# Recognition of a YjbF family lipoprotein by a minibinder

An aspartate on a strand of the target, a YjbF family lipoprotein from a Betaproteobacteria bacterium, offers its carboxylate amid small residues such as alanine and threonine. The site extends from there to an acidic, alanine-rich helical region. An 88-residue minibinder spans both, chiefly with its first and third helices.

Target sequence: MLSSRVLAAVLCCAPLAAPDAACGAQLSDAEIGEICAQAEDAAHCGRLVEGAQLKRLPNLARREGNALMISLFPSGVATFTDSDDPVDGRSYSLWDYLDGINAVLVYATAGDKASFTLLTRSNNRRYELPTEPQLSPDRQRLATVDVCQTQCSKEIAIWRITPESLRKELVWNASGWADATAKWKDPETLAIEYSVDGATAAATVERKLSDPSWKRVQ

Starting binder: MKNFHFGKVSILMAKAVFRLAVELGLVEPEQEEDFIKLVQFLAENGDDDDDVEYNGDSNLEVNPELISSIRKIFKYFYYKGGLRRRRQ

Predicted structure:
Amino acid sequence: MLSSRVLAAVLCCAPLAAPDAACGAQLSDAEIGEICAQAEDAAHCGRLVEGAQLKRLPNLARREGNALMISLFPSGVATFTDSDDPVDGRSYSLWDYLDGINAVLVYATAGDKASFTLLTRSNNRRYELPTEPQLSPDRQRLATVDVCQTQCSKEIAIWRITPESLRKELVWNASGWADATAKWKDPETLAIEYSVDGATAAATVERKLSDPSWKRVQ
Amino acid sequence: MKNFHFGKVSILMAKAVFRLAVELGLVEPEQEEDFIKLVQFLAENGDDDDDVEYNGDSNLEVNPELISSIRKIFKYFYYKGGLRRRRQ
């Protein structure tokens, strides 16, 4: 366990915390990285992260062998069952809970390929995402950034969240970029840091969602 | 997956590794330039674990624990799909 800055004591069991509210701090990227340092492959990393998340969120989900069972709101269960198919086998593990939109992020692996399934607990709908999404400050949108040197779609996508669905709203083609990360500056502005192939410095751009360069998905 | 040969990683990926390393207390914020060079060296040379020798002129103290920690961070980004192996 790495030493960390002194945290103020926080009473995590306040009466306003629902039974499925997190007890303890959300896992940081560094903590997940330390957990996955022990992993032998992507599926194993997913299972180790799941173990930590189940301890934080004991009423959200449970694991029974090959089945990850996620509590729906206000009732019911959604089940993700692993497949041992040597060609199309898949492993599903609890990755995170996005309490701002009452959604569970499930980490899916097939061999060395990883992706994410977002499950909205209120209506039991599943959405495939290429990368870990980022929730906007107003909780109305998700951003996904699928930009890498090779074998990525070179796409930055904005997804609109409604009570009934998650729909891809805007798409930006990052052709020519070798990497990118994004952060919401505000509910209508994405701050993007990127690099082109061979660059020795990163560049930045801010993109408002109203910018006409976005392809608007109808 | 014992052989992680990522080749030249982007400056942005190297900065992401640096940010985690600072958060973990492995390096200081002032060491970014030297750390990025080390990260790019390790990514290009893989983790074959034999005679890894870092020859950079650096104000960063490079020891086996730091190298091991950087390789653990590589695994994290690889499992999330942000870091790709070099095609063999």

All structures and effects on binding described here come from computation, and none from laboratory measurement. Each variant carries mutations in the binder and is compared with the parent, the best design up to that point.

## p.Leu12Tyr/p.Arg19Lys

The predicted change in binding for p.Leu12Tyr/p.Arg19Lys is a large decrease. In the parent's first helix, Leu12 nestles against target Asp179, Ala180, Glu193 and Tyr194, while Arg19 forms a salt bridge with target Glu193. The variant cannot be placed reliably. An oversized ring or a weakened ion pair could be responsible, and this variant cannot separate them.

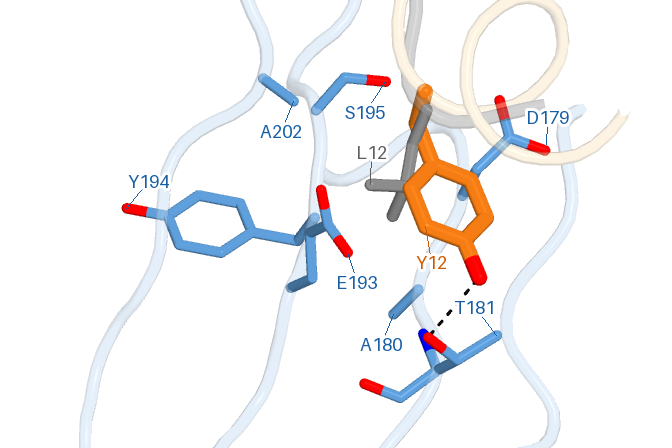
Close-up of p.Leu12Tyr near target Asp179, Ala180, Glu193 and Tyr194, with the old side chain gray, the new one orange and target residues blue. In every panel, a dashed line is a polar contact in that particular model; some don't hold up in repeat predictions, and the text doesn't count them.

## p.Ile11Val

According to the prediction, p.Ile11Val binds about as well as the parent. Valine keeps isoleucine's contacts with target Thr200 and Ala201 and adds Ala202, while binder Lys15 pairs with target Glu193. Either branched side chain seems to suit this loop. The parent stays.

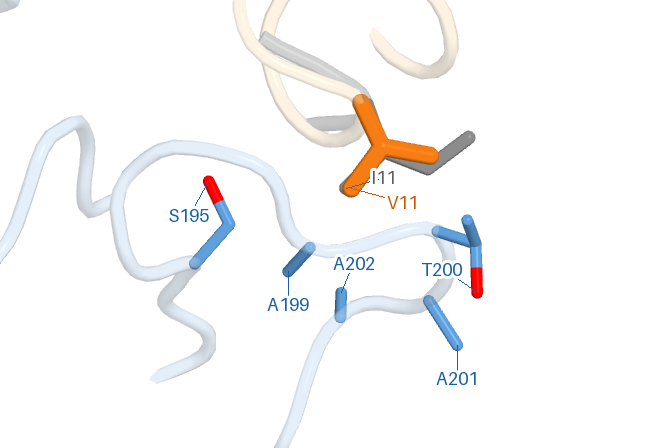
The p.Ile11Val mutation beside target Thr200, Ala201 and Ala202.

## p.Met13Lys/p.Tyr76Asn

Within the binder, p.Met13Lys/p.Tyr76Asn leaves predicted affinity essentially unaltered. Lys13 forms a salt bridge with target Asp179, which methionine only grazes. In the third helix, Asn76 keeps target Gly33 but gives up tyrosine's hydrogen bond to Asp29 and its contact with Ile32. Gain and loss may cancel, and neither mutation is kept.

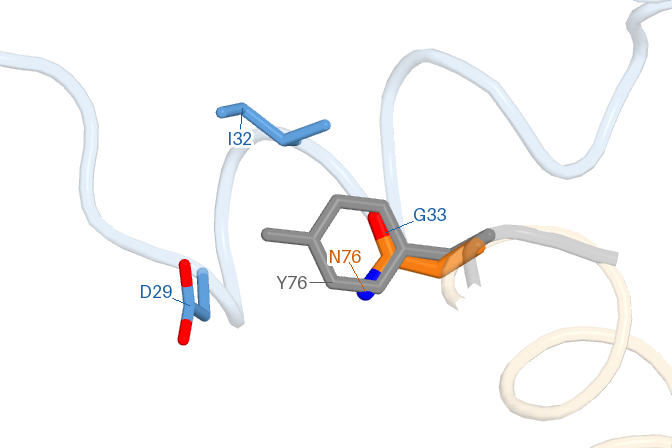
The p.Tyr76Asn mutation beside target Asp29, Ile32 and Gly33.

## p.Met1Lys/p.Lys75Ala

In mutant p.Met1Lys/p.Lys75Ala, modelled binding is diminished. The binder's first residue loses its faint contact with target Glu40 and Asp112. Ala75, like the lysine it replaces, only brushes the region around target Ala37. Elsewhere, binder Glu23 and Leu24 lose contacts while Lys15, Lys80 and Arg84 gain some, leaving no clear explanation.

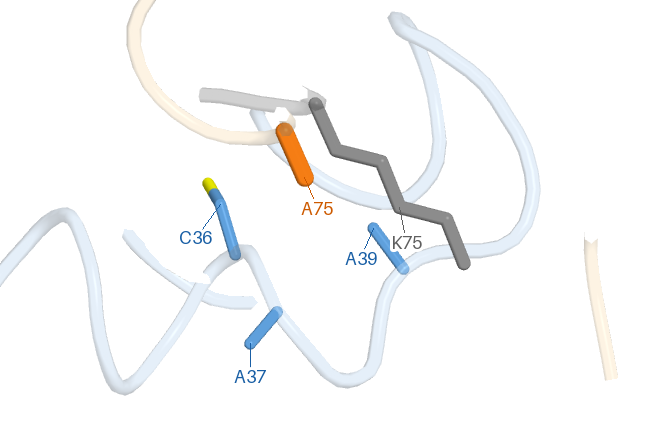
The p.Lys75Ala mutation near target Cys36, Ala37 and Ala39.

## p.Leu24Met

The predicted outcome of p.Leu24Met for engagement of the target is an improvement. Both side chains lie against Ala30 and Glu34 of a target helix, so no new partner explains the gain. Flexible, unbranched methionine may fit that surface more closely. This variant becomes the parent.

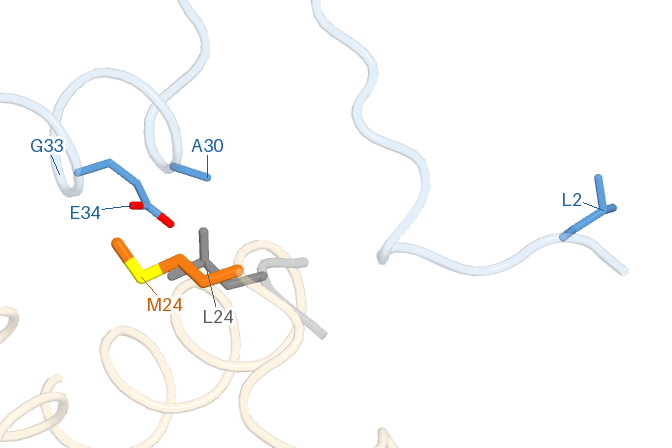
The p.Leu24Met mutation beside target Ala30, Gly33 and Glu34.

## p.Arg84Pro

For p.Arg84Pro, the computed change in binding is a decrease. Arg84, in the binder's tail, rests against target Cys148, whereas proline only skims Asp29 and Thr181. The binder shifts, and its Lys80 leaves target Trp95. Proline's short reach and constrained backbone may both contribute.

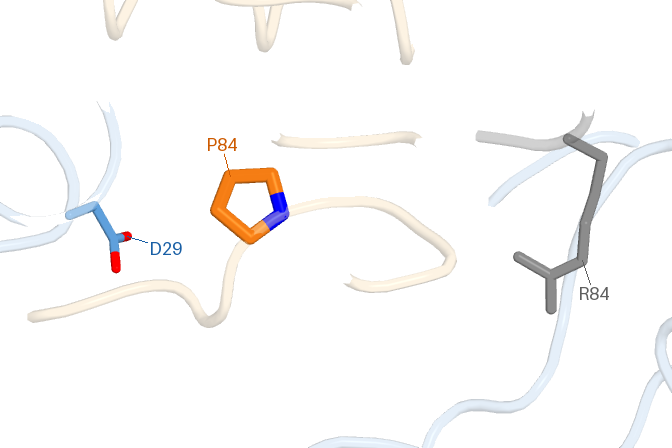
The p.Arg84Pro mutation near target Asp29, with the old binder laid onto the new pose.

## p.Glu23Lys

The prediction has p.Glu23Lys binding less well than the parent. Glu23, in the first helix, touches target Ala30, but lysine finds no lasting partner. Although the site is acidic overall, target Arg5 lies nearby and may make a positive charge unwelcome here.

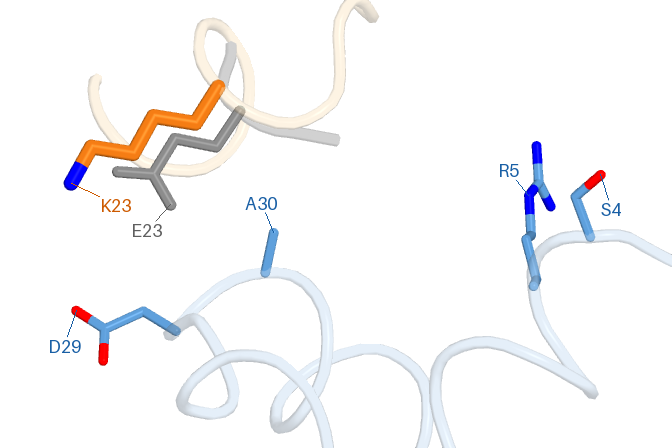
The p.Glu23Lys mutation near target Ser4, Arg5, Asp29 and Ala30.

## p.Met24Lys/p.Tyr79Leu

The p.Met24Lys/p.Tyr79Leu change sharply lowers the binder's predicted affinity. Lys24 trades methionine's packing for a salt bridge with target Glu34. Tyr79, in the third helix, lies against target Ala39, Asp41, Ala42 and Cys45 and hydrogen-bonds to the Ala39 backbone. Leucine retains only the Asp41 contact and a main-chain hydrogen bond to target Tyr107, and the binder shifts. Lost packing at either position could outweigh the new ion pair.

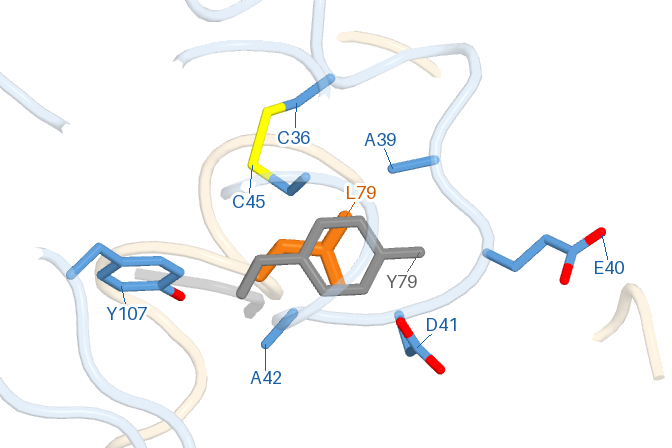
The p.Tyr79Leu mutation among target Ala39, Asp41, Ala42, Cys45 and Tyr107.

## p.Tyr79Ile

Mutant p.Tyr79Ile shows diminished binding in the model. Isoleucine keeps target Ala42, Cys45 and the main-chain bond to Tyr107, but loses Asp41 and Ala39, including the hydrogen bond. Binder Ser10, Lys80 and Arg84 also shed contacts. This single mutation suggests that the pocket favors tyrosine's broad ring and polar tip.

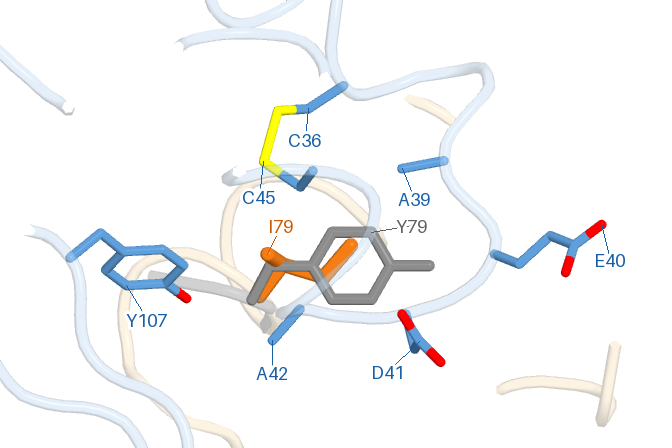
The p.Tyr79Ile mutation among target Ala39, Asp41, Ala42, Cys45 and Tyr107.

## p.Arg19Lys

The expected outcome of p.Arg19Lys for target engagement is no appreciable change. Lysine loses the salt bridge to target Glu193 and approaches the like charge of target Lys183. The bridge thus appears dispensable, which points to Tyr12 as the likelier problem in the first variant. The parent keeps Arg19.

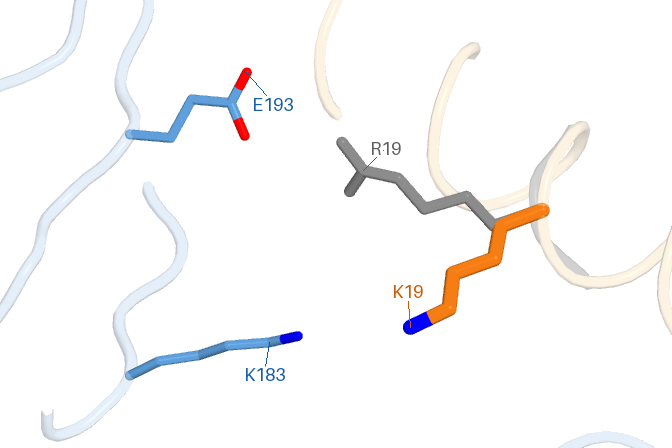
The p.Arg19Lys mutation near target Lys183 and Glu193.

## p.Leu12Phe/p.Tyr79Ile

The modelled change in binding for p.Leu12Phe/p.Tyr79Ile is a steep decrease. No dependable arrangement of the complex emerges to compare with the contacts of Leu12 and Tyr79. Since Ile79 alone still allows one, suspicion falls on Phe12.

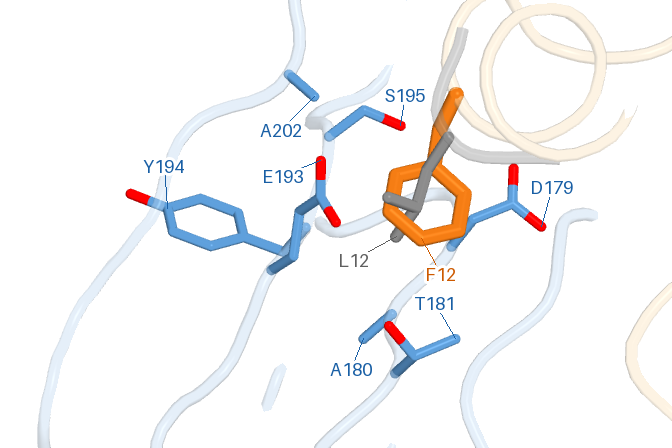
The p.Leu12Phe mutation of the double variant, near target Asp179, Ala180, Glu193 and Tyr194.

## p.Leu12Phe

According to the prediction, p.Leu12Phe alone binds far worse than the parent. Again the binder has no reliable placement. Phenylalanine lacks tyrosine's hydroxyl yet fares similarly, so the space leucine fills between the target strands bearing Ala180 and Tyr194 probably cannot accept a rigid ring.

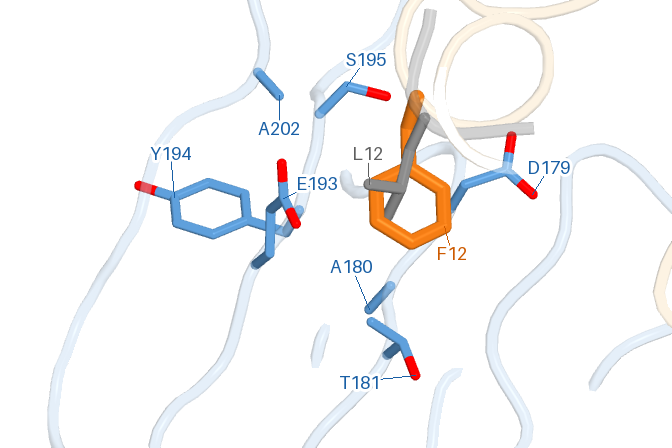
The p.Leu12Phe mutation near target Asp179, Ala180, Glu193 and Tyr194.

## p.Val27Trp

Within the binder, p.Val27Trp greatly decreases predicted affinity. Val27 sits in the loop after the first helix without a persistent target contact, yet with tryptophan the complex cannot be modelled with confidence. Interface contacts do not explain this; the bulky indole may disturb the binder's own fold.

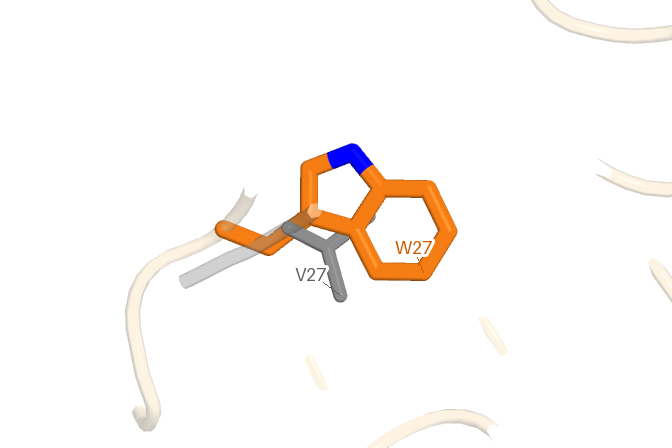
The p.Val27Trp mutation, with no target residue close enough to be drawn.

## p.Leu12Met/p.Tyr79Arg

In mutant p.Leu12Met/p.Tyr79Arg, computed binding is greatly diminished. Met12 keeps leucine's partners and adds target Thr181, Ser195 and Ala202. Arg79 keeps tyrosine's partners and adds hydrogen bonds to the target backbone at Cys36, Glu40 and Asp41. However, binder Arg19 loses target Glu193, and Lys80 loses Trp95. The added contacts may not repay the cost of ordering flexible side chains or burying a charge, but neither mutation can be singled out.

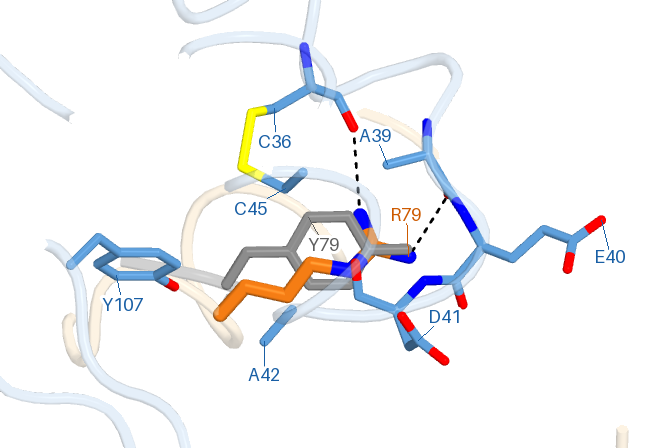
The p.Tyr79Arg mutation among target Cys36, Ala39, Glu40, Asp41 and Tyr107.

## p.Ile11Val/p.Lys72Asn

The predicted outcome of p.Ile11Val/p.Lys72Asn is improved engagement. Val11 again adds target Ala202, and binder Lys15 again pairs with Glu193. Asn72, in the third helix, keeps lysine's contact with target Ala37, while binder Lys75 gains hydrogen bonds to the backbone of Ala37 and Ala39. Val11 alone makes little difference in the earlier parent, so Asn72 or the combination may be responsible. Both mutations are carried forward.

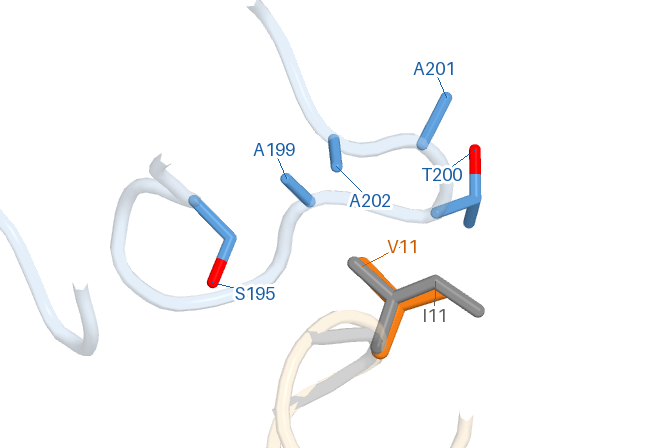
The p.Ile11Val mutation beside target Ala199, Thr200, Ala201 and Ala202.

## p.Leu20Phe/p.Lys80Arg

For p.Leu20Phe/p.Lys80Arg, the prediction is a large decrease in binding. Phe20 adds target Gly33 to leucine's Asp29 and Ala30. Arg80 keeps lysine's contact with target Trp95 and salt bridge to Glu132, adding a bridge to Asp29. Meanwhile, binder Met24 loses target Ala30 and Gly33, and Arg84 loses Cys148. The ring may crowd out Met24, although neither mutation is tested alone.

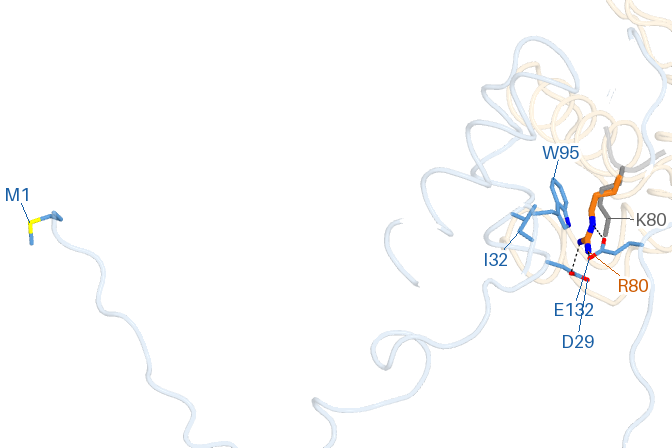
The p.Lys80Arg mutation near target Asp29, Trp95 and Glu132.

## p.Ala16Arg/p.Gly82Leu

According to the prediction, p.Ala16Arg/p.Gly82Leu binds better than the parent. Neither original residue holds a lasting target contact. Arg16 reaches from the first helix to form a salt bridge with target Asp179 and a hydrogen bond to the Ala180 backbone. Leu82, in the tail, lightly touches target Thr131 and Cys148. Binder Leu12 and Met13 gain packing, while Lys15 loses its bridge to Glu193. Arginine's guanidinium suits its new partners, but the credit cannot be divided. Both mutations are kept.

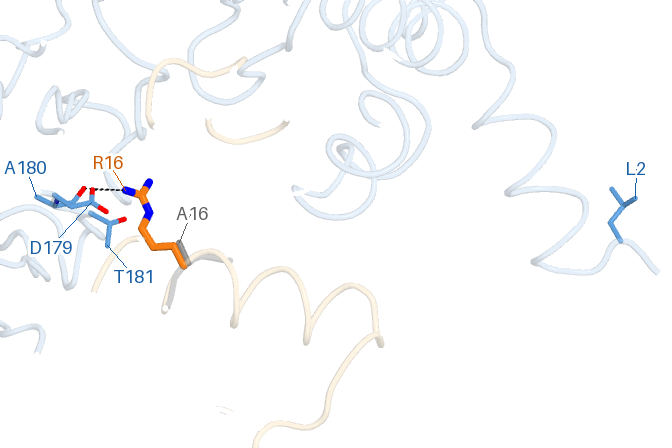
The p.Ala16Arg mutation beside target Asp179, Ala180 and Thr181.

## The resulting design

The best design carries p.Ile11Val/p.Ala16Arg/p.Leu24Met/p.Lys72Asn/p.Gly82Leu. It is predicted to bind far better than the starting design, and its interface is modelled with confidence.

Final binder: MKNFHFGKVSVLMAKRVFRLAVEMGLVEPEQEEDFIKLVQFLAENGDDDDDVEYNGDSNLEVNPELISSIRNIFKYFYYKGLLRRRRQ

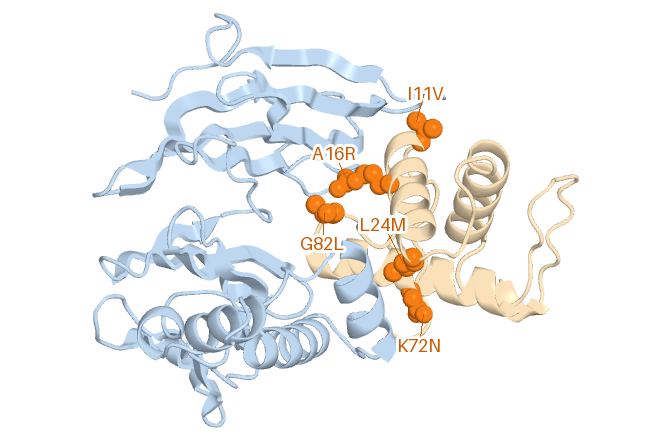
The whole final complex, with the target pale blue, the binder pale orange and side chains that differ from the start as orange spheres.

## What the target wants from a binder

The predictions favor leucine at binder position 12, against the target's strands, and tyrosine at 79, beside target Ala39 and Cys45. Every variant replacing either fares worse. Around target Asp179, the favored design presents Ser10, Met13 and Arg16 as hydrogen-bonding or ionic partners. Along the target's helix, it uses Leu20, Glu23 and a flexible, nonpolar Met24, with Asn72 and Lys75 near target Ala37. Binder Lys80 pairs with target Glu132, and Arg84 reaches Cys148. Position 11 accepts valine or isoleucine, and 19 arginine or lysine.

The predictions disfavor aromatic rings at binder position 12, isoleucine at 79, lysine at 23, proline at 84 and tryptophan at 27, even though that position lies off the interface. Extra salt bridges and hydrogen bonds do not reliably improve predicted binding on this acidic surface, and they appear most useful when the existing packing is preserved.